Scientist: This site on archaeal elongation factor 1-beta mixes greasy side chains with arginines and other charged groups, across several strands and the end of the chain. How does an antibody cover the nonpolar parts while leaving the polar ones satisfied?

The target is: MATVGVIIQVVPGSPDADFDKISEECSKLIKAFAETERVDVKLEPMAFGLKAIKLLFLMEEEKGDLEPLEEQLKKVEGVQNAETIDVRRTIG

The starting Fv is: VH: EVQLVESGGGLVQPGGSLRLSCAASGFGSYFEVMHWVRQAPGKGLEWVASILVKFETTYYADSVKGRFTISADTSKNTAYLQMNSLRAEDTAVYYCARSEEGDGGYFHYWGQGTLVTVSS VL: DIQMTQSPSSLSASVGDRVTITCRASQSISNYLAWYQQKPGKAPKLLIYSASTLQSGVPSRFSGSRSGTDFTLTISSLQPEDFATYYCQQAYSKPLTFGQGTKVEIK

The two are predicted to dock like this:
Amino acid sequence: MATVGVIIQVVPGSPDADFDKISEECSKLIKAFAETERVDVKLEPMAFGLKAIKLLFLMEEEKGDLEPLEEQLKKVEGVQNAETIDVRRTIG
Amino acid sequence: EVQLVESGGGLVQPGGSLRLSCAASGFGSYFEVMHWVRQAPGKGLEWVASILVKFETTYYADSVKGRFTISADTSKNTAYLQMNSLRAEDTAVYYCARSEEGDGGYFHYWGQGTLVTVSS
Amino acid sequence: DIQMTQSPSSLSASVGDRVTITCRASQSISNYLAWYQQKPGKAPKLLIYSASTLQSGVPSRFSGSRSGTDFTLTISSLQPEDFATYYCQQAYSKPLTFGQGTKVEIK
Repeated sequence: MATVGVIIQVVPGSPDADFDKISEECSKLIKAFAETERVDVKLEPMAFGLKAIKLLFLMEEEKGDLEPLEEQLKKVEGVQNAETIDVRRTIG
Repeated sequence: EVQLVESGGGLVQPGGSLRLSCAASGFGSYFEVMHWVRQAPGKGLEWVASILVKFETTYYADSVKGRFTISADTSKNTAYLQMNSLRAEDTAVYYCARSEEGDGGYFHYWGQGTLVTVSS
Repeated sequence: DIQMTQSPSSLSASVGDRVTITCRASQSISNYLAWYQQKPGKAPKLLIYSASTLQSGVPSRFSGSRSGTDFTLTISSLQPEDFATYYCQQAYSKPLTFGQGTKVEIK
């Protein structure tokens, strides 16, 4: 099975959110789900002073559906939304 | 626009080492994959190694695992293949190759190749 | 490991002929199959990926198709510049593997 690259976008509910804490907690959940030790984090401006948190990671294709992970991320304190915005096959 | 240039090939004795370089025209996507593929004289193509450049995750063919190390330096837009404990059967033209974003198992772009000869 | 078996190993054809090369995978690989052309002394060049998608800049006389684990490269009207060796390659799983090659010679 292939290794896939995944980007999940997490949107905090407030511009005053603790982005570092949210990123740390989301990364921990992703590491457990994808069985990976590396999650890269990018902050990107949105409208109204909000920033999106993009979480980039690799996982094996057989881990399957990302919906359970998205639901876990939505439960993290300060998160308004979590959505997979990119899934790409890398090496087979 | 996409250019790959290999260097570092040559003649080496069995047990020796060489480092191959592949100068690229820049690493673009976060999931970019670079590869080394080799071809023994008069033979077919053999995949050697791959790297997810930004993540530094590596994969190797069994025939080279433990002896070869693929790496990349994003500040220099260069991928490397460190070849140790070389054997006669490693004699080949070594190509670097690059995949398009989202299609990391295909070899969309190839360098010209560099010859490695392992001989007493 | 997934073995890719090409046939024929070589063929001779005239300019204008329709040429067909086949590749069989030892297991299902979905449509994760590429075809490459290699001329003597040159690097391979990607012709087709995803079994049937033509790479940018490749002439439309080249086409690919899939039936189960059997894959076909077709050159609809052979040109003198098509003298080369052709390889298939599966991209389904590591290790990435190639067929043995098919040498196409112009009569």

Colleague: All the structures and effects we discuss come from computation, not from measurements. HC and LC mark the antibody's heavy and light chains, each numbered sequentially. At the start, the first two HC loops cover the target strands around I7 and L58, while the third HC loop and the LC surround the target's last residues, R88 to G92. Each design is compared with the baseline, the best so far.

Scientist: What happens with HC S50→P and LC L96→I?

Colleague: The pair is predicted to be harmless, with no gain, so the baseline stays. In CDR-H2, proline rests against target I91, which serine only grazed, while LC I96 in CDR-L3 shifts from I91 to target G92. HC V33 and L52 also reach I91, but HC Y59 loses it, along with its hydrogen bond to target T3. The exchanges seem to cancel.

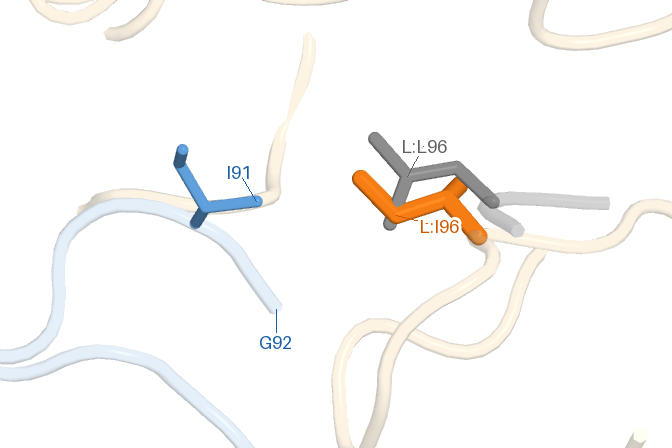
LC L96→I near target I91 and G92, with the old side chain gray, the new one orange and target residues blue. The close-ups each come from a single predicted structure, whose polar contacts are dashed; only those that persist from model to model count as bonds in the text.

Scientist: And HC F55→M with HC G104→M?

Colleague: That is a large predicted loss, with no reliable placement on the target. HC F55 in CDR-H2 lay against target L56, F57 and L58 and hydrogen-bonded to R38 through backbone. HC G104 in CDR-H3 paired its backbone with that of target T90. Either edit could be responsible.

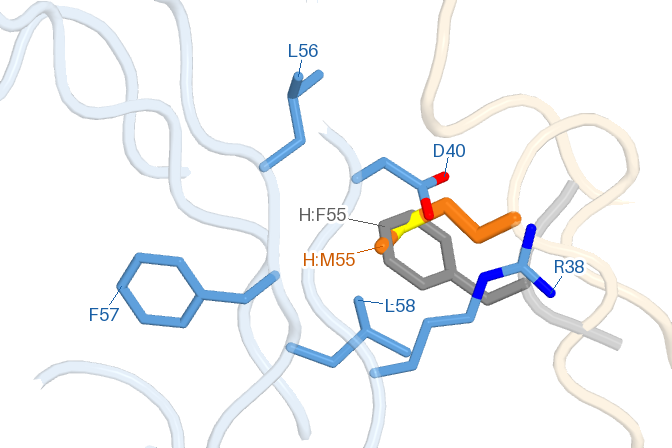
HC F55→M beside target R38, D40, L56, F57 and L58.

Scientist: How about HC F55→H and HC G104→S?

Colleague: The modelled interaction gets much weaker, and the binding position is again uncertain. Histidine keeps a ring but is smaller and more polar, which may suit the target's leucines poorly. Serine, though small, lacks glycine's backbone freedom.

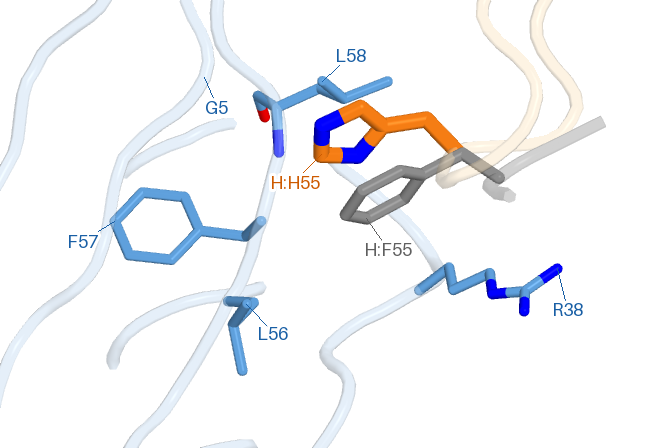
HC F55→H, laid onto the baseline pose, near target R38, L56, F57 and L58.

Scientist: What about HC F55→Y with HC G104→L?

Colleague: This is expected to be a much weaker binder, with no trustworthy complex to inspect. Tyrosine adds only a hydroxyl, but might bury it against the target's nonpolar patch, while leucine could disturb the loop beside target T90.

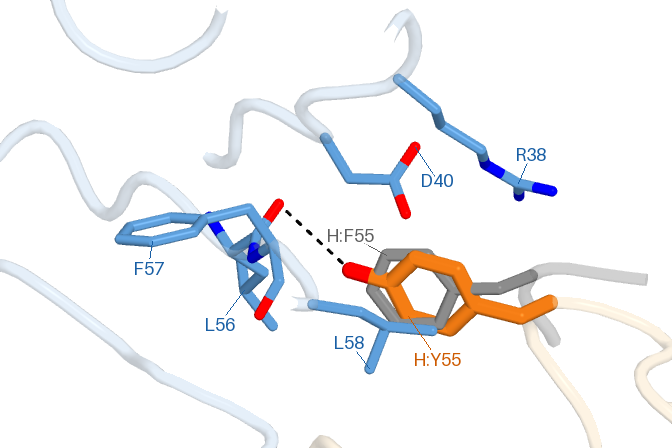
HC F55→Y among target R38, D40, L56, F57 and L58.

Scientist: What does HC D103→K do alone?

Colleague: It is expected to enhance affinity, and becomes the baseline. The CDR-H3 aspartate brushed target R89 and T90, and lysine merely brushes R89. Next door, HC G104 loses its backbone bond to T90. These contacts don't explain the gain, nor does simple charge pairing, since lysine sits near an arginine.

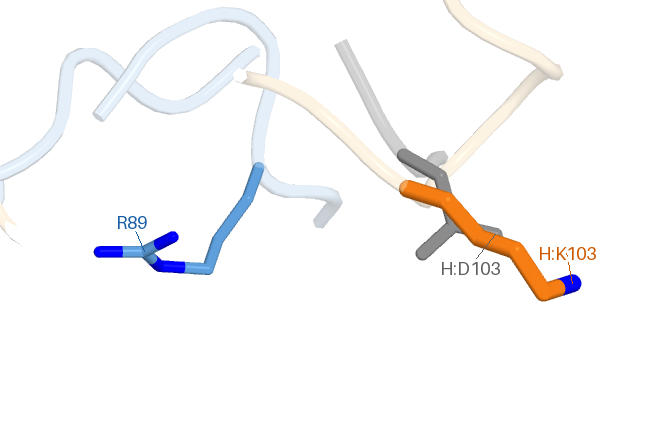
HC D103→K next to target R89.

Scientist: With that lysine in place, what of HC F55→Y and HC G104→F?

Colleague: A large loss is predicted, and no dependable pose emerges. In this baseline, HC F55 lies against target R38 as well as L56 to L58, and HC G104 bonds to the backbone of target R89. The hydroxyl or the added ring could upset that arrangement, but the two can't be separated.

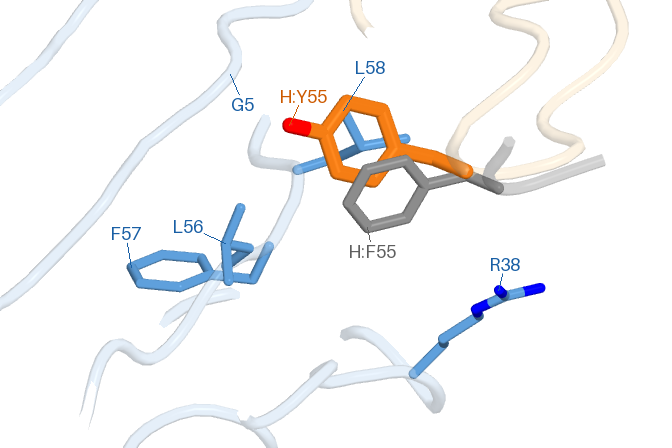
HC F55→Y, superposed on the baseline pose, with target R38, L56, F57 and L58.

Scientist: Suppose we take HC G105→L and LC K94→R?

Colleague: Together they are predicted to be very harmful. In CDR-H3, leucine touches target T90 and I91 but gives up glycine's backbone bond to T90. In CDR-L3, arginine keeps lysine's hydrogen bond to target T3 and salt bridge with E60, yet loses part of the hydrogen bonding to G92. The added nonpolar contact may not repay those losses.

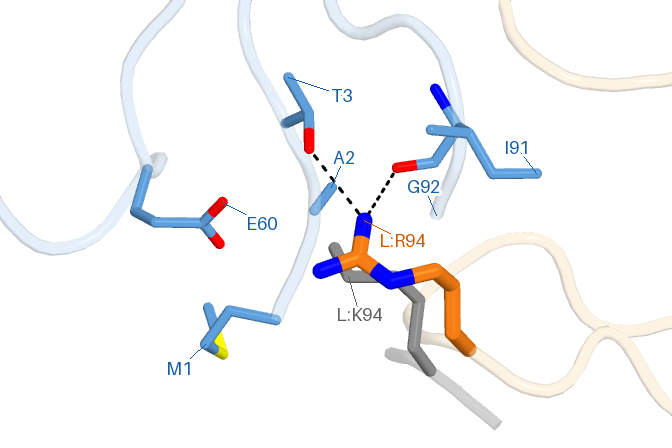
LC K94→R amid target T3, E60, I91 and G92.

Scientist: How do HC Y30→S and HC G102→D fare?

Colleague: Predicted affinity is about unchanged, so neither is kept. The CDR-H1 tyrosine lay along target D40, K42 and L56, hydrogen-bonding to D40. Serine bonds to K42 instead, and HC F31 picks up target L56 while leaving V6. HC position 102 in CDR-H3 stays marginal, near target R88. The tyrosine ring appears dispensable.

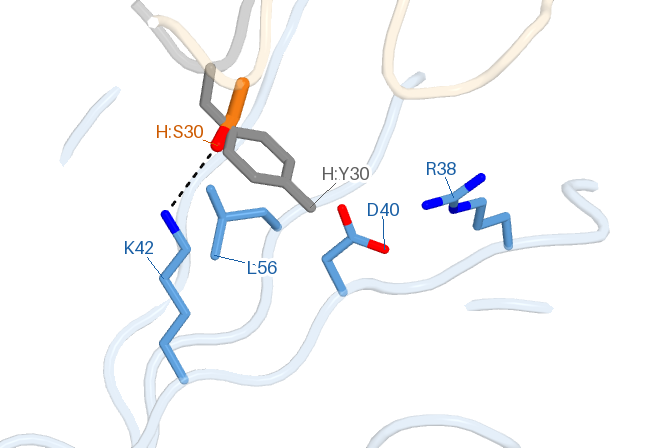
HC Y30→S facing target R38, D40, K42 and L56.

Scientist: And HC F31→K together with HC L52→F?

Colleague: They are expected to reduce affinity sharply, leaving the placement unresolved. HC F31 in CDR-H1 covered target G5, V6, I7, L58, R88 and T90, and HC L52 in CDR-H2 shared L58 and T90. Lysine would bring charge onto a largely nonpolar surface beside an arginine, and the new ring might crowd it.

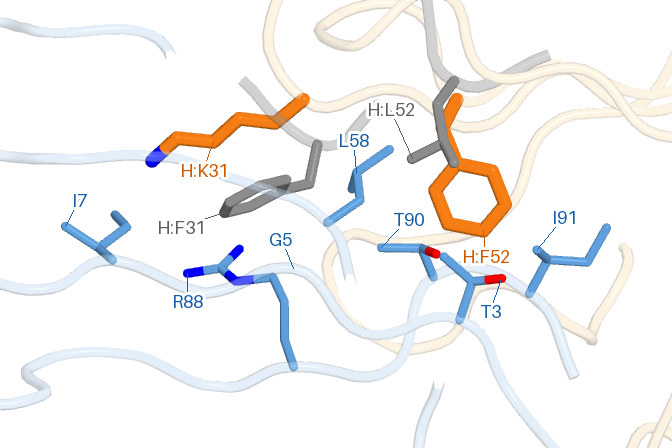
HC F31→K and HC L52→F, laid onto the baseline pose, near target G5, I7, L58, R88 and T90.

Scientist: What comes of HC K54→W and HC T57→W in CDR-H2?

Colleague: The modelled interaction gets weaker. HC W54 keeps the backbone bond to target R38 and adds a hydrogen bond to D40. HC W57 extends threonine's contact with target L58 to T3 and M59. So the contacts don't account for the loss, though removing a positive charge near target D40 might contribute.

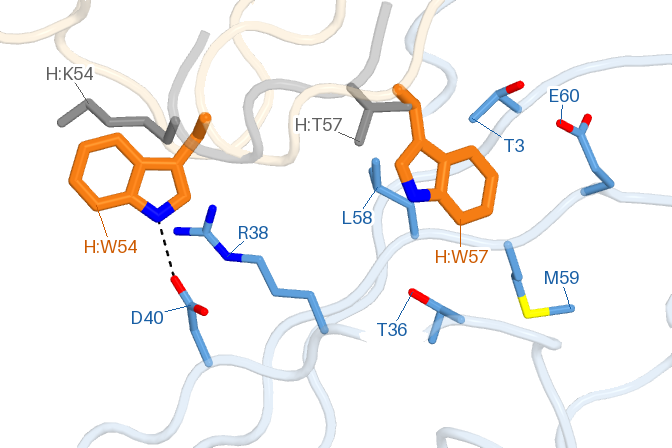
HC K54→W and HC T57→W with target T3, R38, D40, L58 and M59.

Scientist: What about LC L96→Y by itself?

Colleague: That design is expected to be a far weaker binder. Tyrosine retains leucine's contact with target I91 and hydrogen-bonds to the backbone of G92. Elsewhere, however, HC Y59 loses its bond to target T3, HC T57 leaves target L58, and LC S93 leaves target M1. Since isoleucine was tolerated in an earlier pair, I infer that the ring is too bulky and displaces its surroundings.

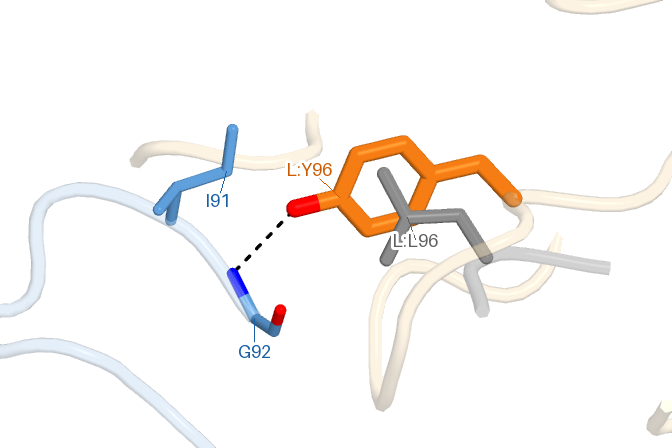
LC L96→Y against target I91 and G92.

Scientist: And HC F55→N with LC K94→N?

Colleague: Predicted affinity falls steeply, and the model can't settle on a pose. Asparagine at HC 55 offers little to target L56 and L58. At LC 94 it lacks the charge that paired with target E60, and probably the reach to link T3 and G92. Every replacement of HC F55 so far fares badly, though always with a second edit.

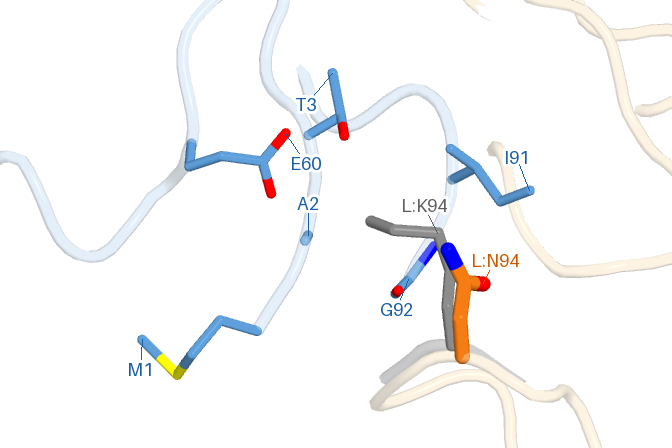
LC K94→N, placed on the baseline pose, near target T3, E60, I91 and G92.

Scientist: How does HC L52→I do with HC K54→R?

Colleague: The pair is predicted to be helpful, and both edits join the baseline. Isoleucine touches target L58 and T90, as leucine did. Arginine keeps the backbone bond to target R38, while HC F55 loses its own. Subtler shape matching, or arginine's broad charged group near target D40, may help, but the contacts show no clear cause.

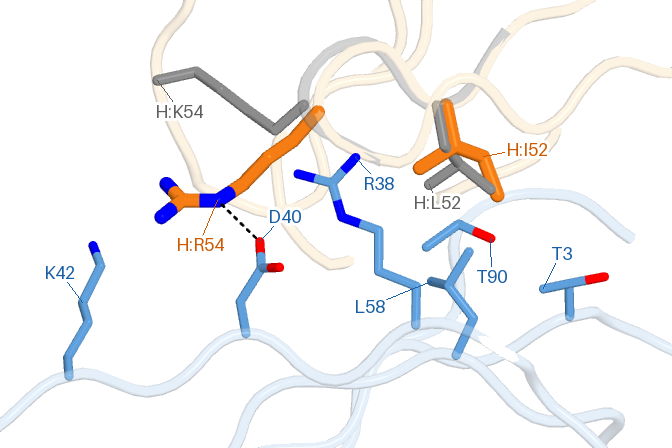
HC L52→I and HC K54→R near target R38, D40, K42, L58 and T90.

Scientist: From there, what do HC Y30→D and HC T57→K bring?

Colleague: They bring a predicted gain and are carried forward. Tyrosine here only lay against target K42 and L56, whereas aspartate forms a salt bridge with K42 and still touches L56. HC K57 contacts target L58, as threonine did. The new charge pair is a plausible reason, although neither edit is tested alone.

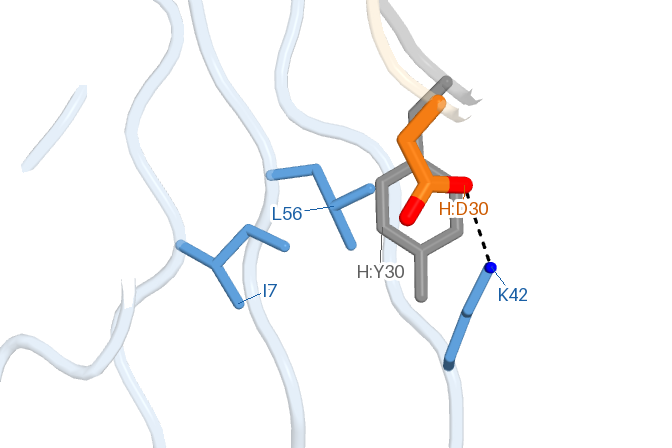
HC Y30→D beside target I7, K42 and L56.

Scientist: What about HC K57→F with HC G105→N?

Colleague: The modelled interaction becomes far weaker. Phenylalanine simply keeps lysine's contact with target L58. Glycine only skimmed the target's end in this baseline, while asparagine presses on I91 and bonds to the backbone of G92. Meanwhile LC K94 and L96 both lose target I91, and LC K94 loses its bond to T3. Asparagine may be intruding on the light chain's grip.

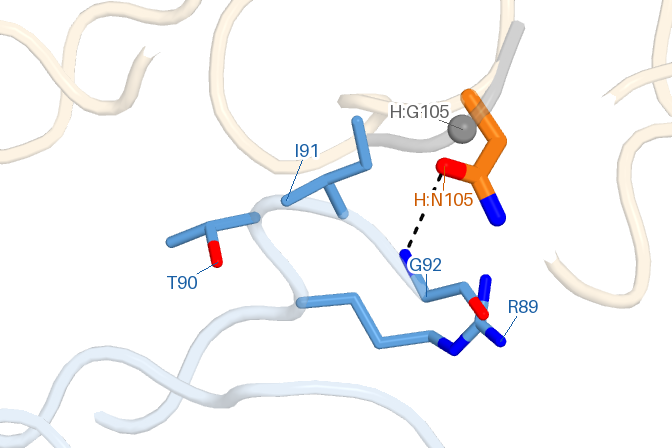
HC G105→N alongside target R89, T90, I91 and G92.

Scientist: And HC G104→T with HC G105→I?

Colleague: These are predicted to be neutral, so the baseline stands. Where the glycines made only glancing contact, threonine bonds to the backbone of target R89 and isoleucine rests on R89 and T90. LC S93 gains a bond to target M1, but LC K94 loses one to G92. Neither glycine is therefore indispensable, at least with this pairing and baseline.

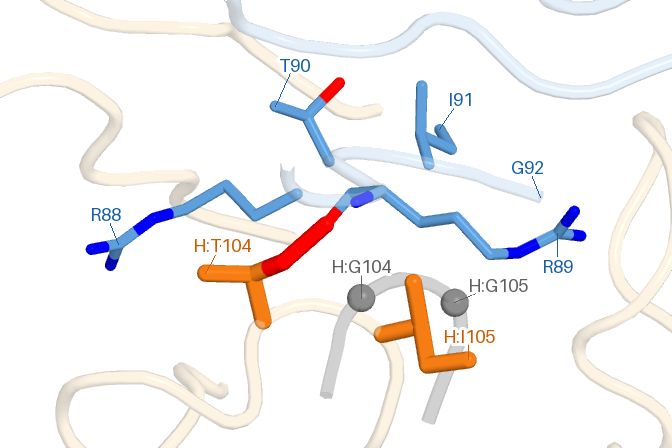
HC G104→T and HC G105→I along target R88 to G92.

Scientist: Which design comes out best overall?

Colleague: The one carrying HC Y30→D, L52→I, K54→R, T57→K and D103→K, with the LC unchanged. It is expected to be a much stronger binder than the start, and its interface is modelled with confidence. In that complex HC R54 forms a salt bridge with target D40, though it also lies near the like charge of K42.

Its sequence is: VH: EVQLVESGGGLVQPGGSLRLSCAASGFGSDFEVMHWVRQAPGKGLEWVASIIVRFEKTYYADSVKGRFTISADTSKNTAYLQMNSLRAEDTAVYYCARSEEGKGGYFHYWGQGTLVTVSS VL: DIQMTQSPSSLSASVGDRVTITCRASQSISNYLAWYQQKPGKAPKLLIYSASTLQSGVPSRFSGSRSGTDFTLTISSLQPEDFATYYCQQAYSKPLTFGQGTKVEIK

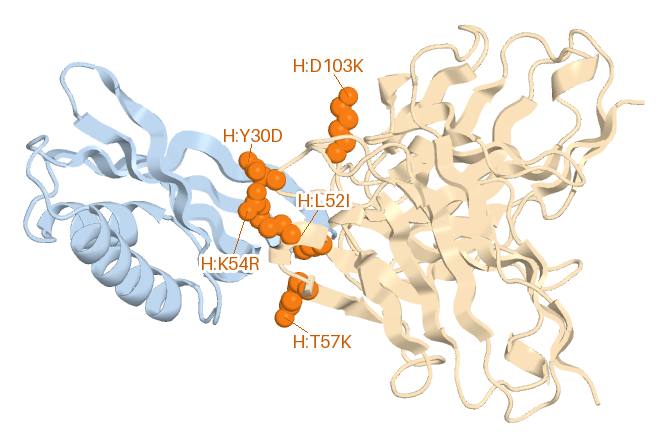
The whole final complex, with the target pale blue, the binder pale orange and side chains that differ from the start as orange spheres.

Scientist: So what does this target want from a binder?

Colleague: The predictions favor a nonpolar center: phenylalanines at HC 31 and 55 over the target strands bearing I7, L56 and L58, with an aliphatic HC 52 between target L58 and T90. At the edge they favor complementary charges, aspartate at HC 30 for target K42 and arginine at HC 54 for target D40. Lysines at HC 57 and 103 also feature, for unclear reasons. Around the target's end, they favor keeping HC Y59 and LC K94 to hold T3 and I91, with that lysine also bonding to G92, and a modest aliphatic side chain at LC 96.

They argue against tyrosine at LC 96 and, less firmly because the evidence comes from paired edits, against replacing either central phenylalanine or putting aromatics at HC 57. Added bulk near target I91 deserves caution, since new contacts there can come at the expense of existing ones.